Q: Take this heavy-metal-associated domain-containing protein from Lacibacter, possibly a single domain of it: MIELFKTNVDDVSAKEYLIRLLEQFFPDCRITIDMHDCDKVLRLEGLNVQPETVKQLVREKGFHCNELH

The starting binder is a nanobody: QVQLVESGGGVVQTGDSLMLSCTVSGHTFDILAMGWFRQTPRKQREFVAAIGSLGNPKIYGNSVKGRFTVSRDNAKNMVYLRMNSLKPEDTAVYFCAVTLEPRGPVRDPSSYDYWGQGTQVTVSS

Modelled complex:
Amino acid sequence: MIELFKTNVDDVSAKEYLIRLLEQFFPDCRITIDMHDCDKVLRLEGLNVQPETVKQLVREKGFHCNELH
Amino acid sequence: QVQLVESGGGVVQTGDSLMLSCTVSGHTFDILAMGWFRQTPRKQREFVAAIGSLGNPKIYGNSVKGRFTVSRDNAKNMVYLRMNSLKPEDTAVYFCAVTLEPRGPVRDPSSYDYWGQGTQVTVSS
Repeated sequence: MIELFKTNVDDVSAKEYLIRLLEQFFPDCRITIDMHDCDKVLRLEGLNVQPETVKQLVREKGFHCNELH
Repeated sequence: QVQLVESGGGVVQTGDSLMLSCTVSGHTFDILAMGWFRQTPRKQREFVAAIGSLGNPKIYGNSVKGRFTVSRDNAKNMVYLRMNSLKPEDTAVYFCAVTLEPRGPVRDPSSYDYWGQGTQVTVSS
């Protein structure tokens, strides 16, 4: 399954931190953030991705995170 | 800078329930996740459960899923492991641990920065 989220991640250090944070809880997923995209799309590909958990973790660190369909 | 003390261990019978507690003190603002692990003399340290800093997500090892529940009380700086339907195979020293940085998966002991001294749980048949 692939889950996509619009974010406001604004620098490389934040991107790297968030990917490592999400990998803690979703270690079997491929996780990327496209910094060149205007929506700063966060992508998780794998099994058992829980969109509400992803949103909670990202928002807890001060970033916007909303599902894209 | 973070201290962890487990309590609540003891000797119980097969089928019993037990609740372990972990008291967390010191510089707790940076904690990302808290985990429970267990170790027997014959085996490597086994992942039991983990919980995120706001009470989610809750992640369980396959051998305990459906029987154990991890929870936390942020006002008391406590993390709990409620163990139901205990089996002799659950006999181990149980450790709580915390990670302050995202160094690796929560199931991996090497991801954790601070550990308690452990509490013994013995389940007799």

How does it sit?

A: All structures and effects here come from computation, not experiment. With each chain numbered sequentially, the binder's CDR3 lies along the target's helical stretch from Y17 to F25. Binder P102 rests against Y17, R20, L21 and Q24, and P105 against loop residue P27. The backbones of G104 and V106 hydrogen-bond to Q24. Binder A33, P57, I59 and V106 surround target F25, while S53 and L54 in CDR2 meet E60 on another helix. This is the first reference, and any variant predicted to beat the reference takes its place.

Q: Would you expect L to D at position 32, with L to R at 54, to destabilise the complex?

A: No, it is likely stabilised greatly, so both replacements are carried forward. In CDR1, L32 only grazes the target, whereas D32 hydrogen-bonds to target Q24. R54 lies against E60 as leucine did. Binder A33 loses its contact with F25, and S53 and G104 their hydrogen bonds. Aspartate plausibly suits the polar Q24 better, though either replacement could contribute.

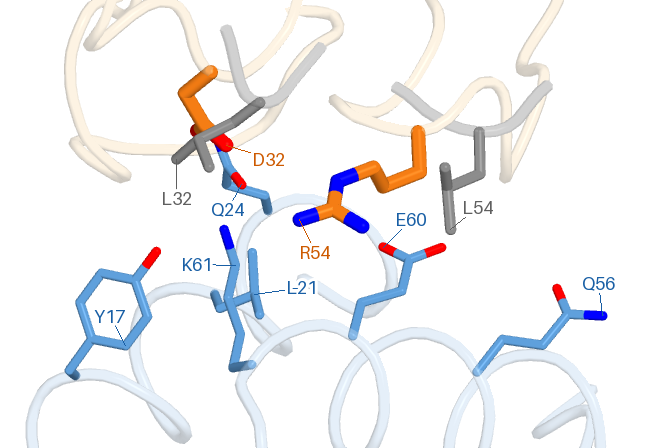
Binder positions 32 (L to D) and 54 (L to R) near target Q24 and E60, with old side chains gray, new ones orange and target residues blue. Throughout, dashed lines are the polar contacts of just the one model drawn; some don't hold up in repeat predictions, and the text doesn't count them.

Q: Is the variant with P to Q at 57 and P to F at 105 going to bind worse?

A: Yes, far worse by prediction, and it cannot be placed reliably. In the reference, P57 nestles against target F25, T53 and L57, and P105 against P27. Losing these compact, rigid rings may disturb both packing and loop shape.

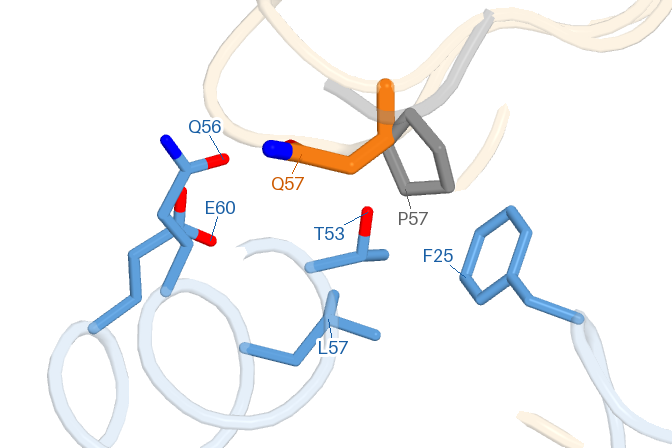
P to Q at 57, overlaid on the reference pose, near target F25, T53 and L57.

Q: Do G to L at 104 and V to H at 106 make the association less stable?

A: Yes, the computed association is much less stable, with no dependable pose. G104 skims target Q24, while V106 pairs backbones with Q24 and leans on Q24 and F25. Larger side chains may crowd this close approach.

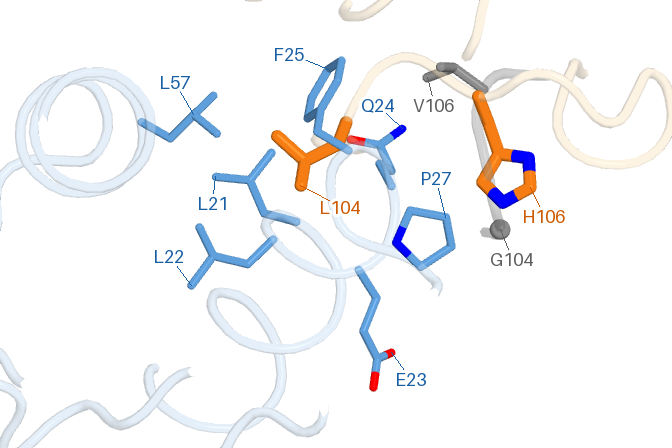
G to L at 104 and V to H at 106, overlaid on the reference pose, near target Q24 and F25.

Q: Is R to G at 54, with V to A at 106, deleterious to binding?

A: No, it is predicted to be advantageous, and this becomes the reference. G54 keeps only faint contact with target E60, and binder P102 loses its packing against Q24. A106 retains valine's backbone bond and its contacts with Q24 and F25. The arginine seems dispensable, but these contacts don't explain the gain.

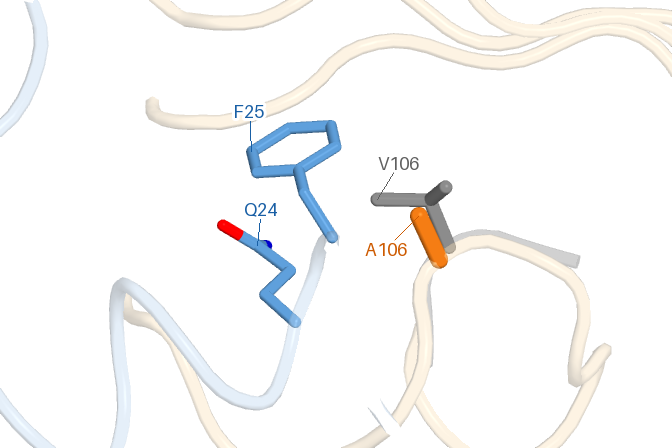
V to A at 106 beside target Q24 and F25.

Q: Choose one label for E to Q at 101 with A to T at 106: beneficial, detrimental or neutral.

A: Detrimental, as modelled. E101 has no steady contact, and Q101 just brushes target Q24. T106 keeps alanine's contacts and adds a hydrogen bond to the Q24 backbone. Binder S53 gains a bond to K61, and P102 regains Q24 but loses a backbone bond it makes to R20 in the reference. That loss, or removing a negative charge near R20, may outweigh the additions.

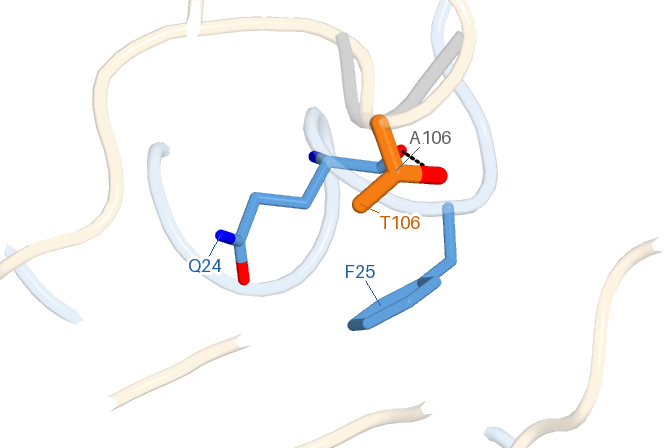
A to T at 106 beside target Q24 and F25.

Q: Would you expect G to D at 52 and N to I at 56 to destabilise the complex?

A: Yes, it is likely destabilised severely, and its arrangement becomes uncertain. Binder G52 sits at the edge of target F25, and N56 rests against target Q56. Aspartate may force a charge against the aromatic ring, while isoleucine removes a polar match for glutamine.

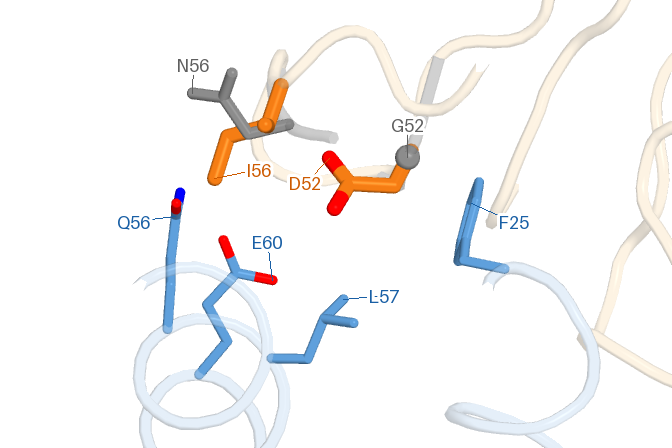
G to D at 52 and N to I at 56, overlaid on the reference pose, near target F25 and Q56.

Q: Will G to A at 54 with P to S at 105 bind worse?

A: Yes, the prediction is worse. A54 grazes target E60 as glycine does, and S105 still meets P27, but binder P102 loses its backbone bond to R20. Proline's rigidity may help hold CDR3 in place, though the alanine could also matter.

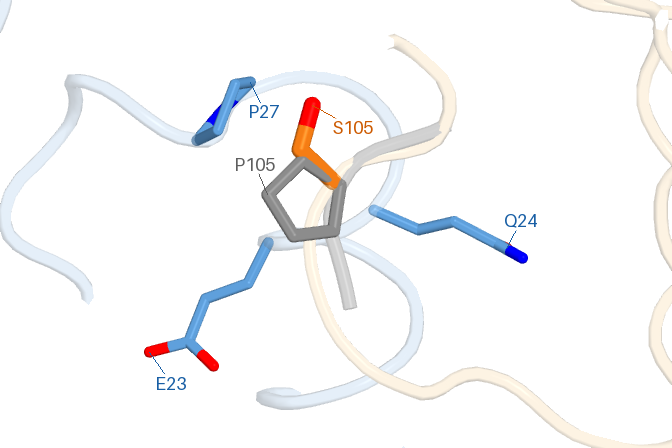
P to S at 105 near target E23, Q24 and P27.

Q: Do M to A at 34, L to D at 100 and A to V at 106 make the association less stable?

A: No, it is predicted to become more stable, and the reference takes all three. Positions 34 and 100 make no steady target contact before or after, and the restored V106 touches the same residues as alanine. Elsewhere, binder E101 gains a salt bridge with R20, S53 a hydrogen bond to K61, and P102 contact with Q24. The replacements may act indirectly by repositioning the loops, but their shares cannot be separated.

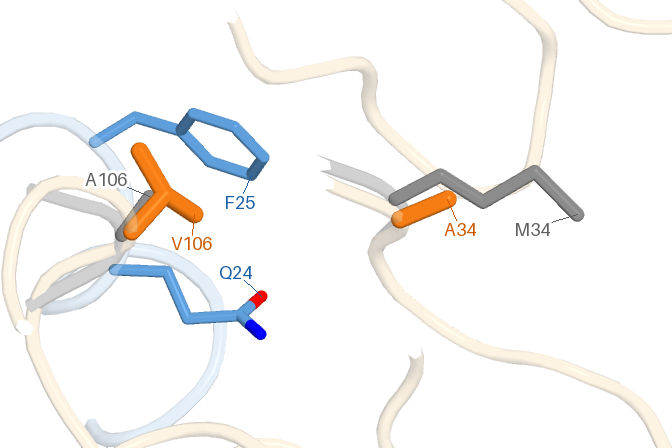
M to A at 34 and A to V at 106, with target Q24 and F25.

Q: Is D to E at 32, with S to G at 53, deleterious?

A: Yes, it is expected to be deleterious. The longer E32 gives up target Q24 to hydrogen-bond and pack with Y17 and form a salt bridge with K61. G53 lacks serine's hydroxyl and loses its K61 bond. Binder I59 also leaves F25, and the bridge from E101 to R20 disappears. The new contacts apparently fail to repay those losses.

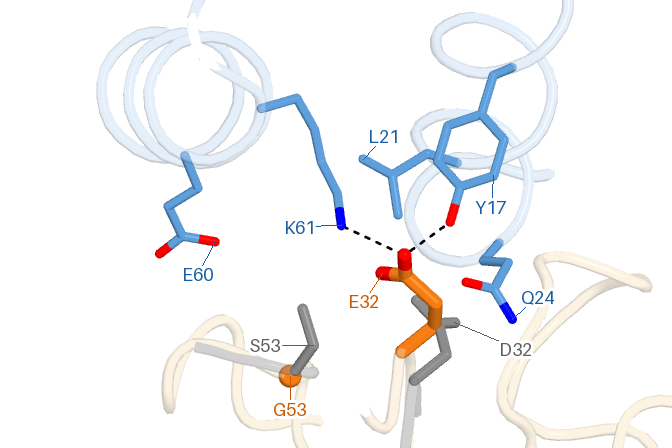
D to E at 32 and S to G at 53 near target Y17, Q24 and K61.

Q: Beneficial, detrimental or neutral: G to Y at 52, P to L at 105 and V to L at 106?

A: Strongly detrimental in the prediction, with no settled binding geometry. The reference residues sit by target F25, P27 and Q24. Every replacement adds bulk, which this area may have no room for.

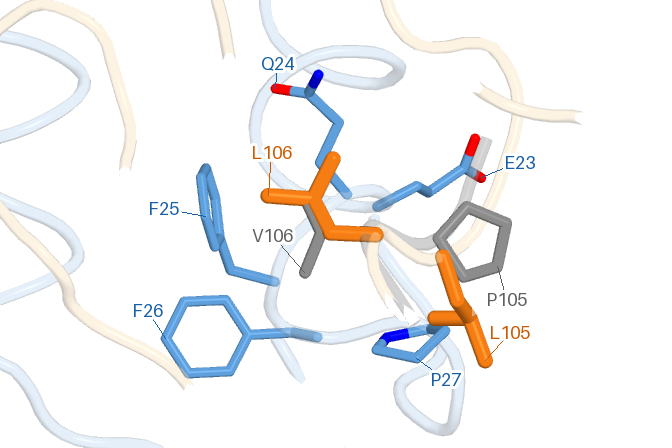
P to L at 105 and V to L at 106, overlaid on the reference pose, near target Q24, F25 and P27.

Q: Would you expect S to Y at 53 and V to I at 106 to destabilise the complex?

A: Yes, it is likely destabilised a great deal. Y53 only brushes target K61, where serine makes a hydrogen bond, while I106 keeps valine's contacts with Q24 and F25. The lost bond is the visible suspect, although extra bulk at either position could contribute.

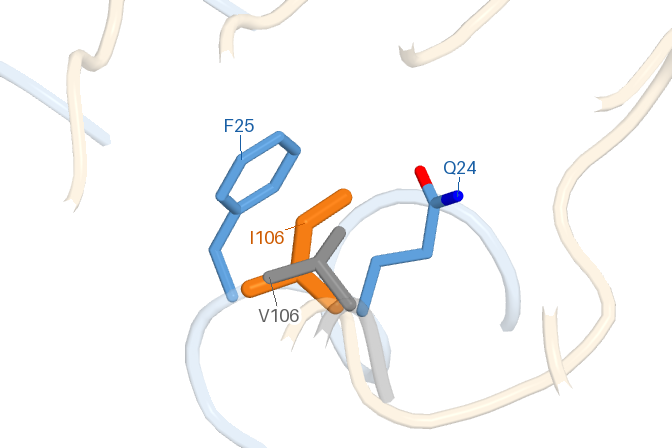
V to I at 106 beside target Q24 and F25.

Q: Is the variant with P to Y at 57 and G to S at 104 going to bind worse?

A: Yes, it is predicted to bind far worse, and its placement is unresolved. Tyrosine may be too large for proline's niche among target F25, T53 and L57. Next to Q24, serine may restrict a backbone turn that glycine allows.

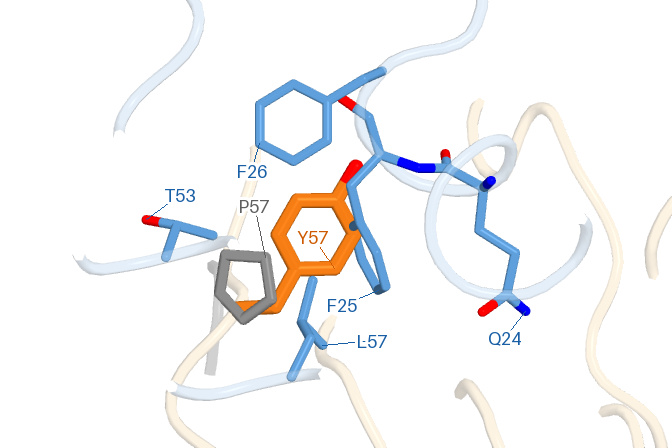
P to Y at 57, overlaid on the reference pose, near target F25, T53 and L57.

Q: Do D to I at 32, K to T at 58 and P to T at 105 make the association less stable?

A: Yes, much less stable as computed. I32 loses the hydrogen bond to target Q24 and only skims the surface, like the original leucine. Position 58 has no steady contact either way, and T105 still meets P27. Binder S53 switches its bond from K61 to E60, and G54 gains a backbone bond to Q56. The result fits a preference for aspartate at 32, without isolating it.

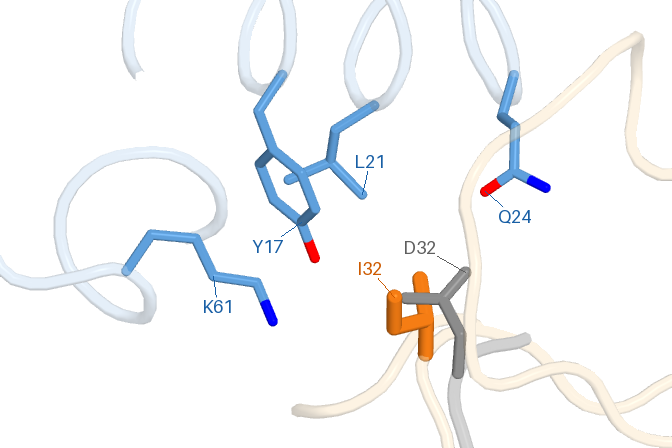
D to I at 32 near target Y17, L21, Q24 and K61.

Q: Is D to F at 32, with N to Y at 56, deleterious?

A: Yes, heavily so by prediction, and no reliable pose emerges. Phenylalanine cannot reproduce aspartate's hydrogen bond to target Q24, and tyrosine may be too bulky where asparagine meets Q56.

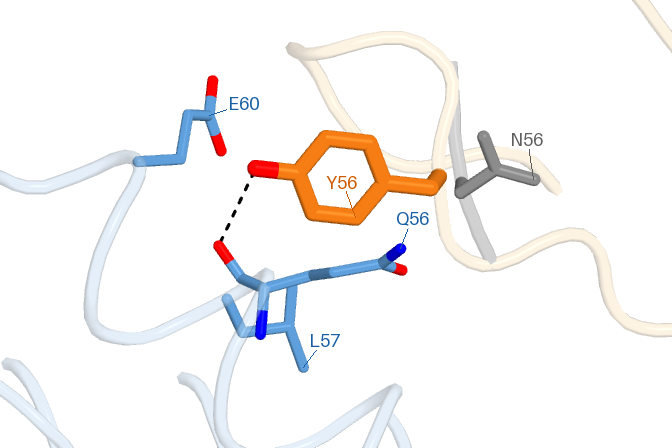
N to Y at 56 near target Q56, L57 and E60.

Q: Which label fits G to P at 52 with P to E at 102: beneficial, detrimental or neutral?

A: Very detrimental, as modelled, with the docking left uncertain. Binder P102 fits among target Y17, R20, L21 and Q24, and glutamate would bring a charge against that partly nonpolar patch. Proline in place of G52, beside F25, may also distort CDR2.

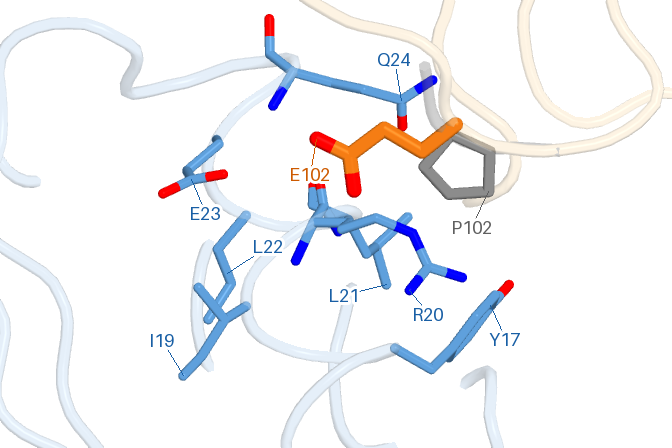
P to E at 102, overlaid on the reference pose, near target Y17, R20, L21 and Q24.

Q: Would you expect I to V at 59 and P to H at 102 to destabilise the complex?

A: Yes, it is likely destabilised sharply, with no trustworthy arrangement. Valine shortens the side chain covering target F25. Histidine, larger and more polar than proline, may fit poorly against Y17 and L21.

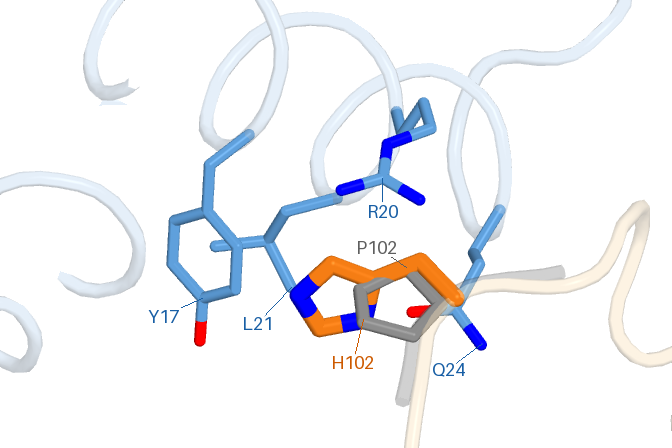
P to H at 102 near target Y17, R20, L21 and Q24.

Q: Will P to W at 105 with V to L at 106 bind worse?

A: Yes, far worse is the prediction, and the binder finds no clear position. Proline and valine sit against target P27, Q24 and F25. Larger residues might push the loop away and disrupt its backbone pairing with Q24.

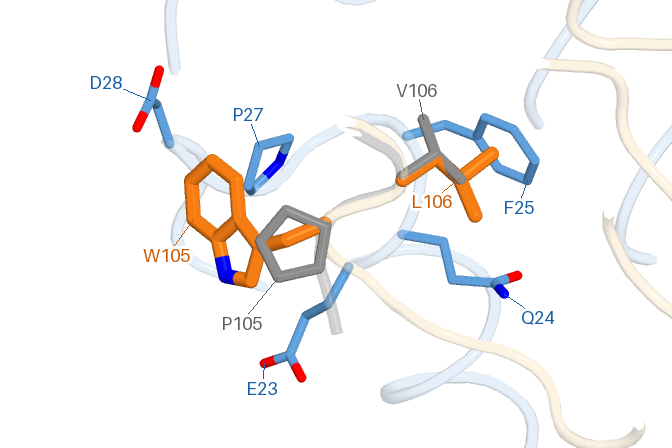
P to W at 105 and V to L at 106, overlaid on the reference pose, near target Q24, F25 and P27.

Q: Do G to L at 52 and P to I at 57 make the association less stable?

A: Yes, the modelled association is far less stable, and the pose is in doubt. Both positions border target F25. The replacements are hydrophobic like that ring, so size or loop shape is a likelier problem than polarity.

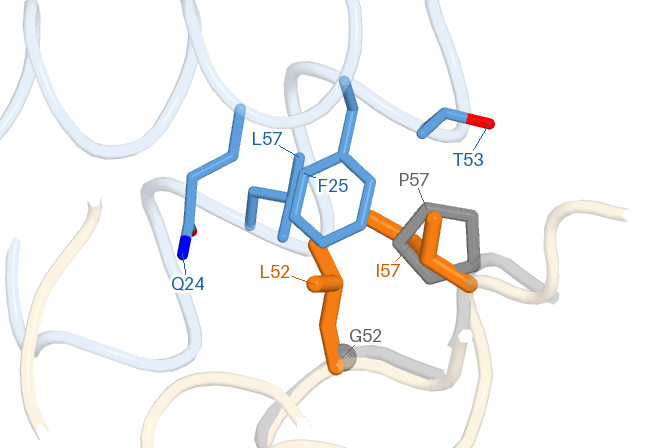
G to L at 52 and P to I at 57, overlaid on the reference pose, near target F25, T53 and L57.

Q: Is I to V at 59, with E to W at 101, deleterious?

A: Yes, it is predicted to be deleterious. V59 still reaches target F25, while W101 trades the salt bridge with R20 for packing against Y17 and R20. The charge pair seems worth more, though valine may share the cost. Because the pose survives with V59 here, histidine at 102 probably explains its earlier loss.

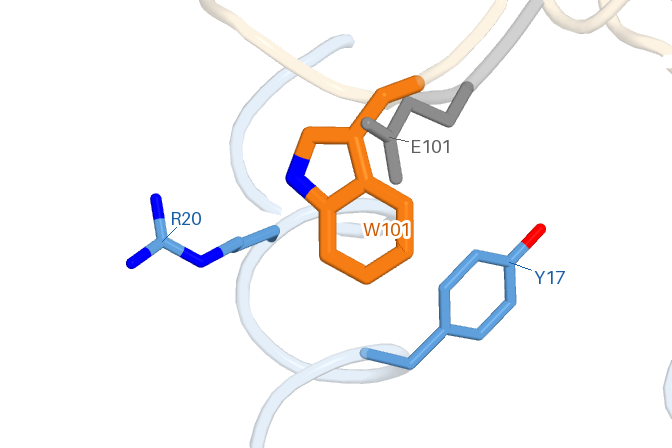
E to W at 101 beside target Y17 and R20.

Q: Which design comes out best overall?

A: The reference carrying D32, A34, G54 and D100, with valine back at 106. It has a confidently modelled interface and is predicted to bind far better than the start.

Its sequence is: QVQLVESGGGVVQTGDSLMLSCTVSGHTFDIDAAGWFRQTPRKQREFVAAIGSGGNPKIYGNSVKGRFTVSRDNAKNMVYLRMNSLKPEDTAVYFCAVTDEPRGPVRDPSSYDYWGQGTQVTVSS

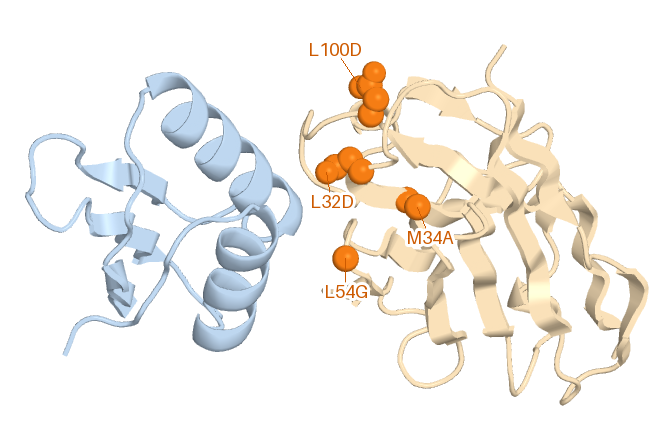
The whole final complex, with the target pale blue, the binder pale orange and side chains that differ from the start as orange spheres.

Q: What does this target want from a binder?

A: The predictions favor compact nonpolar residues around target L21, F25 and P27: proline at binder positions 57, 102 and 105, isoleucine at 59, and valine or alanine at 106, whose backbone pairs with Q24. Around these they favor specific polar partners: binder D32 for target Q24, E101 for R20, S53 for K61 and N56 beside Q56. Glycine is the best-supported choice at 52, 54 and 104.

They disfavor replacing those prolines, adding bulk at 52, 53, 56 or 104 to 106, and putting hydrophobic residues at 32. Extra hydrogen bonds or salt bridges are no guarantee of a predicted gain when existing contacts are lost. Since replacements always come in combination, each single-position preference remains an inference.